# Mutations in a minibinder designed against ribosomal protein L14

The target is bacterial ribosomal protein L14.

Target sequence: MKIEHMAINVADPMAMADWYEKNLGLVVVKKMEEPPHMIFLADDSGKVMIEIYRNTKASNLDFPSLDPLQLHLAFVSADPAADADRLRAAGASAVSDDTLPDGSRLIMLRDPWGLALQLVKRAKHLLPNP

Starting minibinder: GRSREELEKLERILEAQKKALQEQLRNLREAYPEHKDNPEFQKILARRIERIKADLVEVEAAIEEVRRQQ

Backbone model:
Amino acid sequence: MKIEHMAINVADPMAMADWYEKNLGLVVVKKMEEPPHMIFLADDSGKVMIEIYRNTKASNLDFPSLDPLQLHLAFVSADPAADADRLRAAGASAVSDDTLPDGSRLIMLRDPWGLALQLVKRAKHLLPNP
Amino acid sequence: GRSREELEKLERILEAQKKALQEQLRNLREAYPEHKDNPEFQKILARRIERIKADLVEVEAAIEEVRRQQ
């Protein structure tokens, strides 16, 4: 089995996809203009997607009220501090900034909709080709 | 007319946008040849690369304009 995507019901899929494309460098693989306004976003690996939509059959999570331990997205960063500063200038907000004993750097932000977003620089990669 | 403080803030925002576009362009160029066995995904990457190049031209022109007003 392979992870193909994770799906999230969101208030404004087009605005969120635009922000993630511009600020995180994700690419739109597929977009539905009609309800539920489904959009698939990939990273440059081409192996996994995030799916976002506004499907009225389900309520939305209230992202600002969720603890990051309940739900977050994590992205590889070569320089978490510089990326955090840039993303804050683009509308993200700070949550936490941690350096682990092994030297790994983990910076937690919230995107403009309050979804927890983590920048990760590991001292030793957990996967063979991250 | 904008104030000097407004022009300096605008310049910093535009410089941050330029840096983000340059990083995205570099990352997509590095990824492109790794997907030779997926021509549809390469087309998506190529289209994104060309859009980023166009956006960089516009952001660089905006930076020059802001600097000229200072």

Nothing here is measured in a laboratory: all structures are predicted, and each effect is judged from the computed interface.

## Round 1

The double mutation p.Gln24Tyr/p.Arg51Tyr is expected to reduce affinity relative to the starting design. In the binder, Gln24 on helix 1 originally rests against target Gly25, while Arg51 on helix 2 has no stable partner. With both tyrosines present, the binder cannot be placed reliably. An aromatic ring may be too bulky beside Gly25, although neither mutation is tested alone. The starting sequence remains the working design.

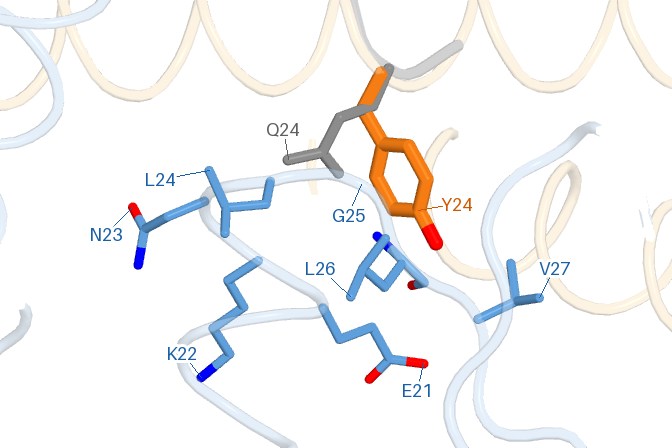
The p.Gln24Tyr variant overlaid on the earlier pose near target Gly25 and Val27, with the old side chain gray, the new one orange and target residues blue. These views use one predicted model apiece and draw its polar contacts as dashes; a bond that most other predictions lack is treated as absent in the text.

## Round 2

Introducing p.Phe41Lys/p.Leu45Lys into helix 2 is also predicted to reduce affinity. Binder Phe41 lies against target Val27 and Gly46, and binder Leu45 grazes the same valine. The variant has no dependable binding geometry, plausibly because charged side chains suit this nonpolar patch poorly. Both mutations are dropped.

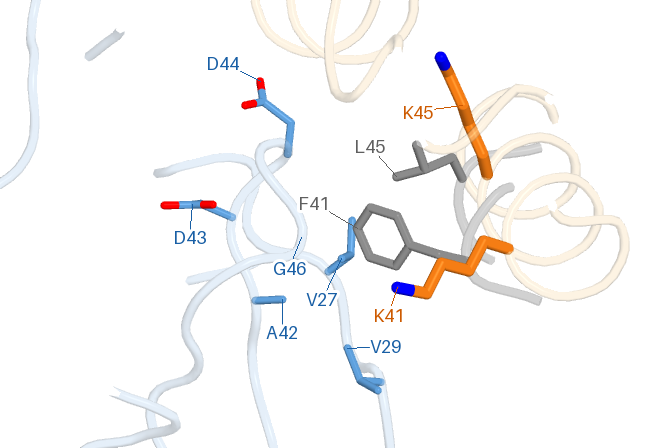
The p.Phe41Lys/p.Leu45Lys variant superimposed on the earlier pose, beside target Val27, Val29 and Gly46.

## Round 3

With p.Asn27Leu on helix 1, reduced affinity is expected. Binder Asn27 makes only marginal contact with target Asp44, and the leucine variant yields no trustworthy complex. An amide can donate a hydrogen bond to a carboxylate whereas leucine cannot, which may explain the preference. Asn27 stays.

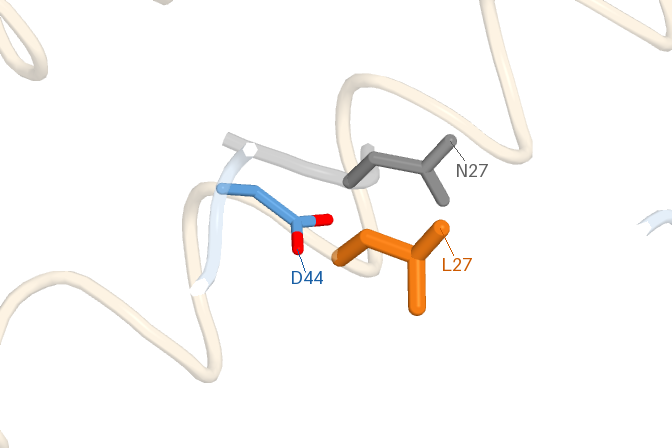
The p.Asn27Leu site next to target Asp44.

## Round 4

The helix 2 mutation p.Phe41Leu is expected to enhance affinity greatly. Where phenylalanine sits against target Val27 and Gly46, leucine only brushes Val29 and Gly46. The gains appear on helix 1: binder Ala16 meets target Ala82 and Arg86, and binder Asn27 forms a hydrogen bond to target Asp44. Meanwhile, binder Ala31 and His35 lose their contacts with that aspartate, and binder Ile44 leaves target Val27.

The smaller, still nonpolar side chain seems to let the binder settle differently along the target. This variant becomes the working design.

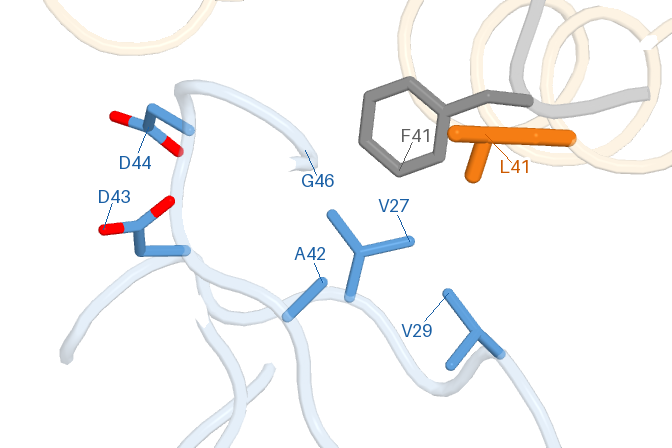
The p.Phe41Leu site with target Val27, Val29, Asp44 and Gly46.

## Round 5

On its own, p.Asp55Tyr on helix 2 is predicted to reduce affinity. Neither aspartate nor tyrosine engages the target consistently here, though binder Arg51 gains a salt bridge to target Glu21. The contacts do not explain the decline, and the working design is unchanged.

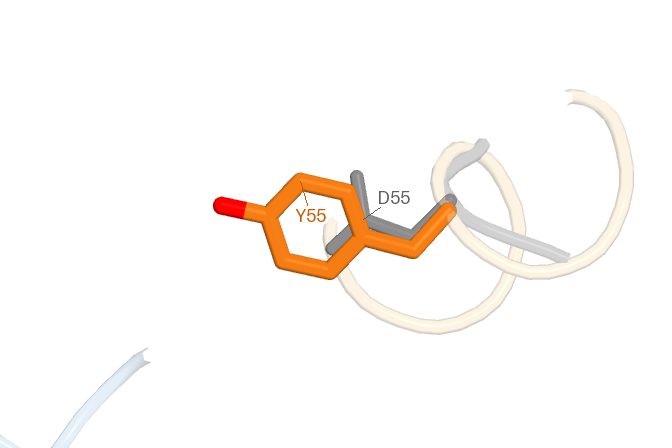
The p.Asp55Tyr site, with no target residue near enough to draw.

## Round 6

A large reduction in affinity is expected from p.Ala31Leu. In the working design, Ala31 on helix 1 fits against target Ser45, while with leucine the binder's placement becomes uncertain. The helix probably approaches this target loop too closely to admit much more than a methyl group, and alanine is kept.

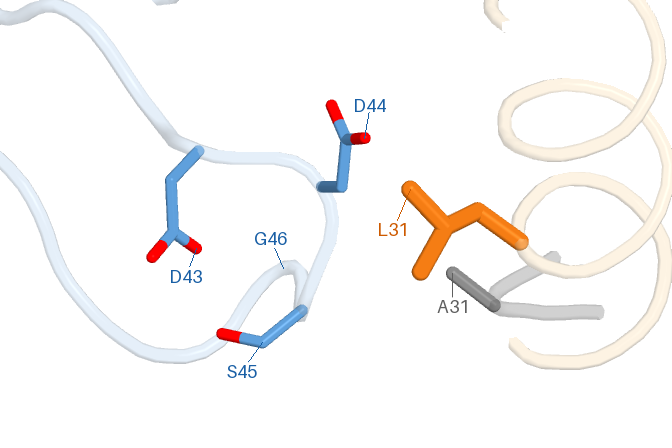
The p.Ala31Leu site beside target Asp43, Asp44, Ser45 and Gly46.

## Round 7

Together, p.Glu15Leu/p.Arg48Lys are expected to enhance affinity. Position 15 on helix 1 has no lasting target contact before or after. On helix 2, Lys48 preserves the arginine's hydrogen bond to the backbone of target Glu21 and adds packing against target Gly25 and Val27. Binder Ile13 also comes to rest on target Asp85 and Arg86.

The slimmer lysine may fit this site better than arginine, but the pairing prevents assigning credit. Both mutations enter the working design.

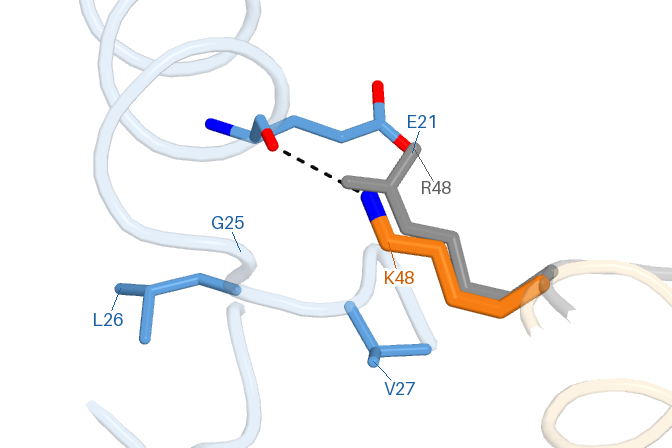
The p.Arg48Lys site among target Glu21, Gly25, Leu26 and Val27.

## Round 8

The mutation p.Ile44Thr sharply reduces predicted affinity. Ile44 on binder helix 2 leans on target Val29, whereas threonine only skims target Val27 and Val28. Farther away, binder Ile13 loses its contact with target Arg86. A polar hydroxyl may be poorly accommodated beside this valine-rich strand, and the mutation is discarded.

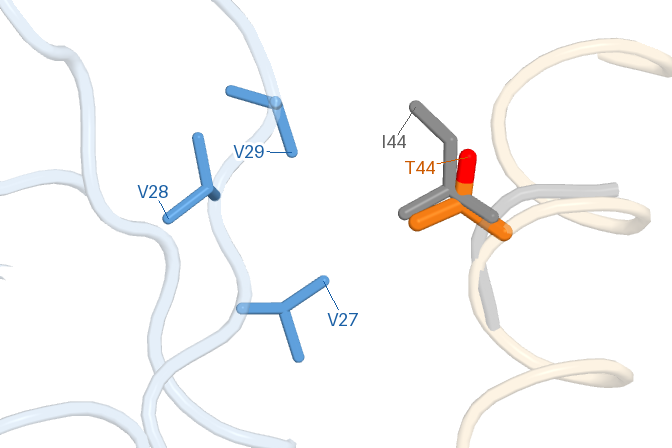
The p.Ile44Thr site facing target Val27, Val28 and Val29.

## Round 9

On helix 1, p.Leu28Asp/p.Glu34Gln is expected to reduce affinity severely. Beforehand, binder Leu28 lies against target Asp44 and binder Glu34 forms a salt bridge with target Lys47. Afterward, no reliable complex emerges. Asp28 would bring a negative charge close to another, and Gln34 would give up an ion pair, so either could contribute. Neither is retained.

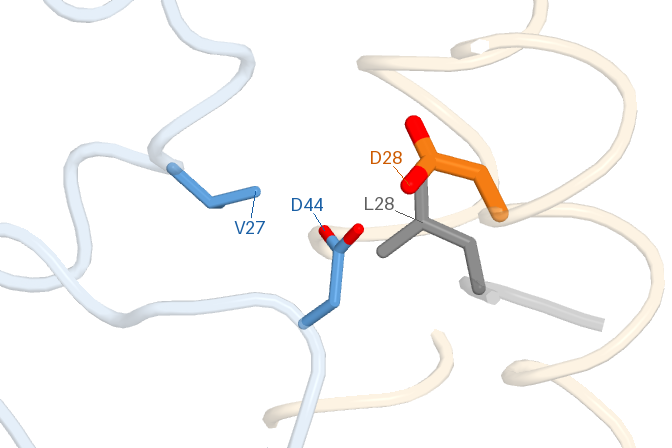
The p.Leu28Asp site with target Val27 and Asp44.

## Round 10

Enhanced affinity is expected from p.Arg51Lys/p.Asp55Tyr. Neither helix 2 position has a steady partner in the working design, but both now reach target Glu21: Lys51 through packing and a salt bridge, Tyr55 through a hydrogen bond. Binder Lys48 adds its own salt bridge to Glu21 and a hydrogen bond to the backbone of target Leu26. Packing is lost between binder Ile13 and target Asp85, and between binder Lys19 and target Asp79.

Since Tyr55 alone is unfavorable in round 5, its effect may depend on the neighboring lysines, both of which are arginines in that round. The pair is carried forward.

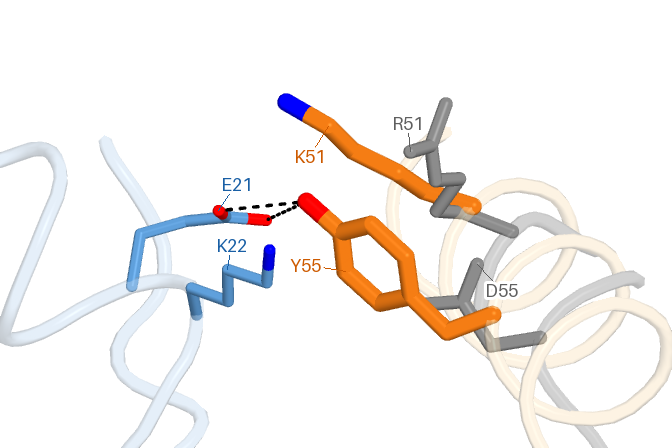
The p.Arg51Lys/p.Asp55Tyr sites near target Glu21 and Lys22.

## Round 11

The combination p.Glu34Leu/p.Ile44Ala is expected to leave affinity essentially unchanged. Binder position 34 gives up its salt bridge to target Lys47, and position 44 trades packing against target Val29 for light contact with Val27, Val28 and Val29. Binder Leu41 settles onto target Gly46, and binder Lys48 replaces Lys51 in packing against target Glu21. Gains and losses may cancel, and the working design stays as it is.

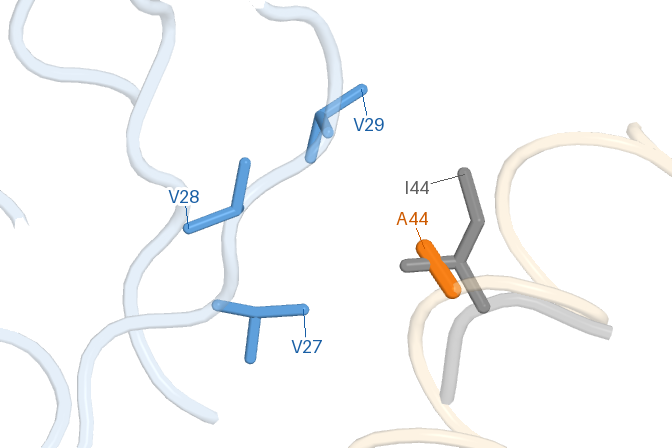
The p.Ile44Ala site alongside target Val27, Val28 and Val29.

## Round 12

With p.Leu21Tyr on helix 1, affinity is predicted to be greatly reduced. Binder Leu21 has no consistent target contact, while tyrosine donates a hydrogen bond to the backbone of target Lys22, a residue that binder Tyr55 now also touches. However, binder Ala31 and His35 both lose hold of target Ser45, and the salt bridge from binder Lys19 to target Asp79 breaks. The new bond seems to come at the price of shifting helix 1, and Leu21 is kept.

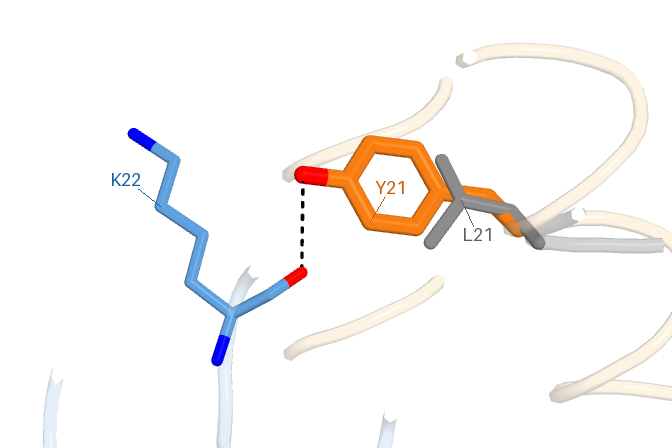
The p.Leu21Tyr site next to target Lys22.

## Round 13

The helix 2 pair p.Leu41Asn/p.Lys48His is expected to reduce affinity substantially. Binder Leu41 only grazes target Gly46, but Lys48 is deeply engaged: it hydrogen-bonds to the target backbone at Glu21 and Leu26, pairs with the Glu21 carboxylate, and lies across Gly25 and Val27. The variant cannot be positioned with confidence. Histidine, shorter and mostly neutral, is unlikely to reproduce those interactions, though the polar Asn41 may share responsibility. Both mutations are rejected.

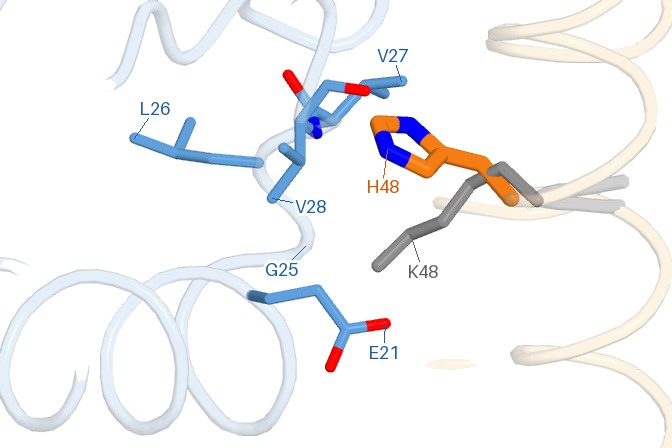
The p.Lys48His variant overlaid on the earlier pose, with target Glu21, Gly25, Leu26 and Val27.

## Round 14

Applied to the current working design, p.Ala31Leu is again expected to reduce affinity greatly. Binder Ala31 still sits against target Ser45, and leucine again leaves the complex poorly defined. The same result in a second background supports the inference that space here is tight, and Ala31 remains.

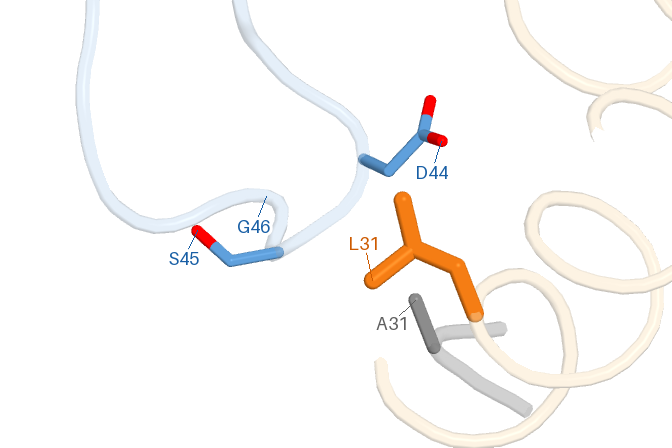
The p.Ala31Leu site with target Asp44, Ser45 and Gly46.

## Round 15

For p.Gln17Arg/p.Lys51Arg, the prediction is a steep reduction in affinity. On binder helix 1, Arg17 keeps the glutamine's packing against target Arg86 and adds a hydrogen bond to the backbone of target Lys22, but it puts a positive charge close to Arg86. Binder Arg51 retains the salt bridge to target Glu21 without the lysine's packing. Binder Ile13 also separates from Arg86, and binder Tyr55 loses its hydrogen bond to Glu21. Charge repulsion and a disturbed Glu21 site are both plausible causes, and the variant is set aside.

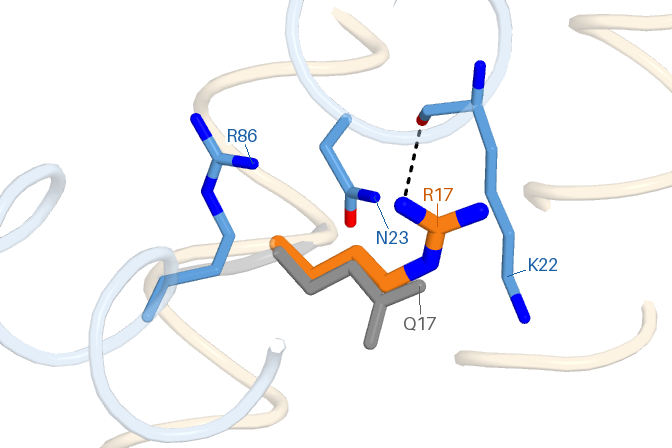
The p.Gln17Arg site near target Lys22, Asn23 and Arg86.

## Round 16

The pair p.Gln17Thr/p.Ile44Ala is expected to enhance affinity. Both binder side chains shrink and their own contacts lighten: Thr17 just reaches target Arg86, and Ala44 skims target Val27, Val28 and Val29. As in round 11, binder Leu41 closes onto target Gly46 and binder Lys48 onto target Glu21. Binder Lys51 loses its packing and salt bridge with Glu21, and binder Lys19 its salt bridge with target Asp79.

Alanine may allow helix 2 to sit closer without the polarity that threonine brings to position 44. Unlike round 11, this variant also keeps binder Glu34, but the contribution of Thr17 cannot be separated. Both mutations join the working design.

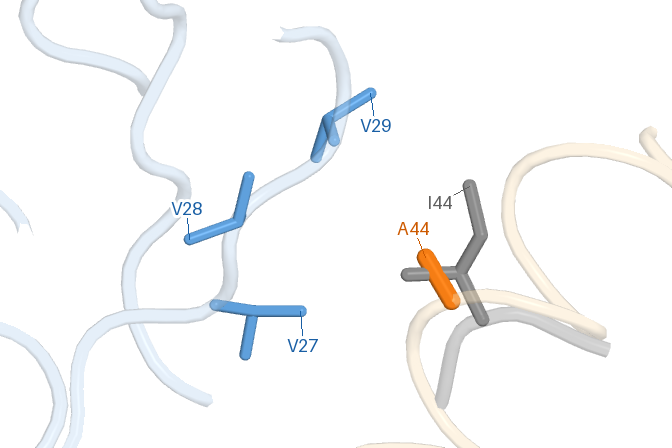
The p.Ile44Ala site opposite target Val27, Val28 and Val29.

## Round 17

Although chemically conservative, p.Glu23Asp/p.Leu45Ile is predicted to reduce affinity. On binder helix 1, the shorter Asp23 loses a faint contact with target Ala78. On helix 2, the β-branched Ile45 only brushes target Val27, against which leucine sits firmly. Binder Leu28 gains contact with that valine, but binder Ala31 and Glu34 part from target Ser45 and Lys47, respectively. Side-chain length or shape apparently matters at one or both sites, and neither mutation is adopted.

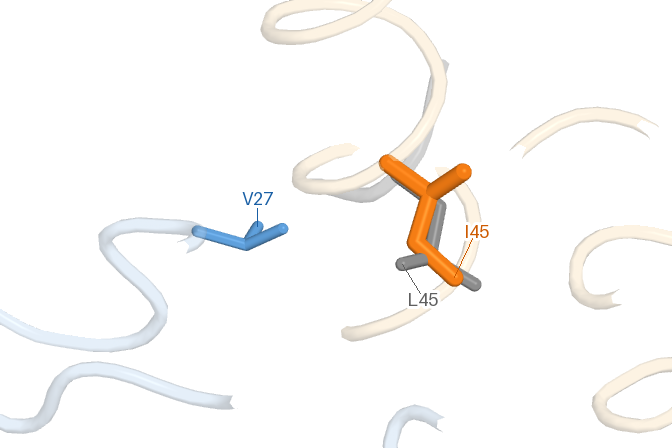
The p.Leu45Ile site beside target Val27.

## Round 18

The helix 1 mutation p.Gln24Asn is expected to enhance affinity. Binder Asn24 maintains the glutamine's packing against target Gly25 and adds hydrogen bonds to the Gly25 backbone and to target Asp44, while binder His35 loses packing against target Lys47. Removing a methylene group appears to position the amide better between these polar partners. The mutation is kept.

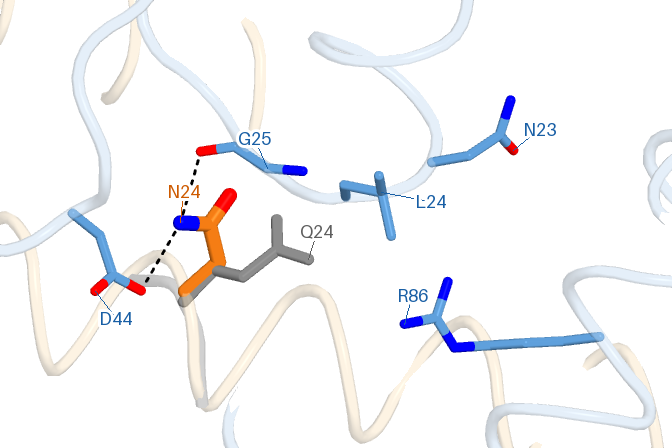
The p.Gln24Asn site with target Leu24, Gly25, Asp44 and Arg86.

## The final design

The working design after round 18 is the best overall, with a confidently modelled interface and greatly enhanced predicted affinity relative to the start. It carries p.Glu15Leu/p.Gln17Thr/p.Gln24Asn/p.Phe41Leu/p.Ile44Ala/p.Arg48Lys/p.Arg51Lys/p.Asp55Tyr.

Final sequence: GRSREELEKLERILLATKKALQENLRNLREAYPEHKDNPELQKALARKIEKIKAYLVEVEAAIEEVRRQQ

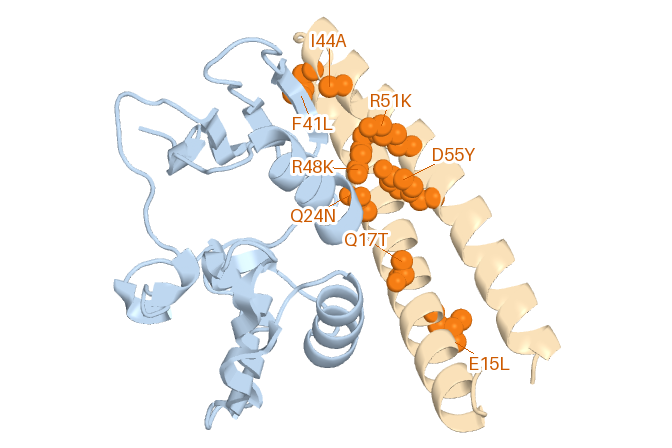
The whole final complex, with the target pale blue, the binder pale orange and side chains that differ from the start as orange spheres.

## What the predictions favor against this target

Along binder helix 1, the predictions favor nonpolar side chains against the target helix bearing Ala82, Arg86 and Ala89, supplied by Ile13, Ala16 and Ala20. The middle of helix 1 calls for short amides: Asn24 and Asn27 hydrogen-bond to target Asp44, with Leu28 packed alongside. Beyond them, a small Ala31 fits against target Ser45, His35 bonds to that serine's backbone, and an acidic Glu34 pairs with target Lys47.

On helix 2, Lys48 is the most extensively engaged residue, combining a charge for target Glu21, hydrogen bonds to the target backbone and an aliphatic stem over target Gly25 and Val27. Tyr55 extends the interface to target Glu21 and Lys22, but is favored only in a background with lysines at binder positions 48 and 51. Near the target's valine-rich strand and Gly46, small or medium nonpolar residues do best, namely Leu41, Ala44 and Leu45.

The single mutations argue against bulky replacements at binder positions 21 and 31, leucine at 27 and threonine at 44. Less directly, the paired mutations warn against polar or charged residues at 41 and 45, histidine at 48, and like charges beside target Asp44 or Arg86. Overall, the predictions favor side chains that let both helices seat together, and a new hydrogen bond is a poor trade when it displaces contacts elsewhere.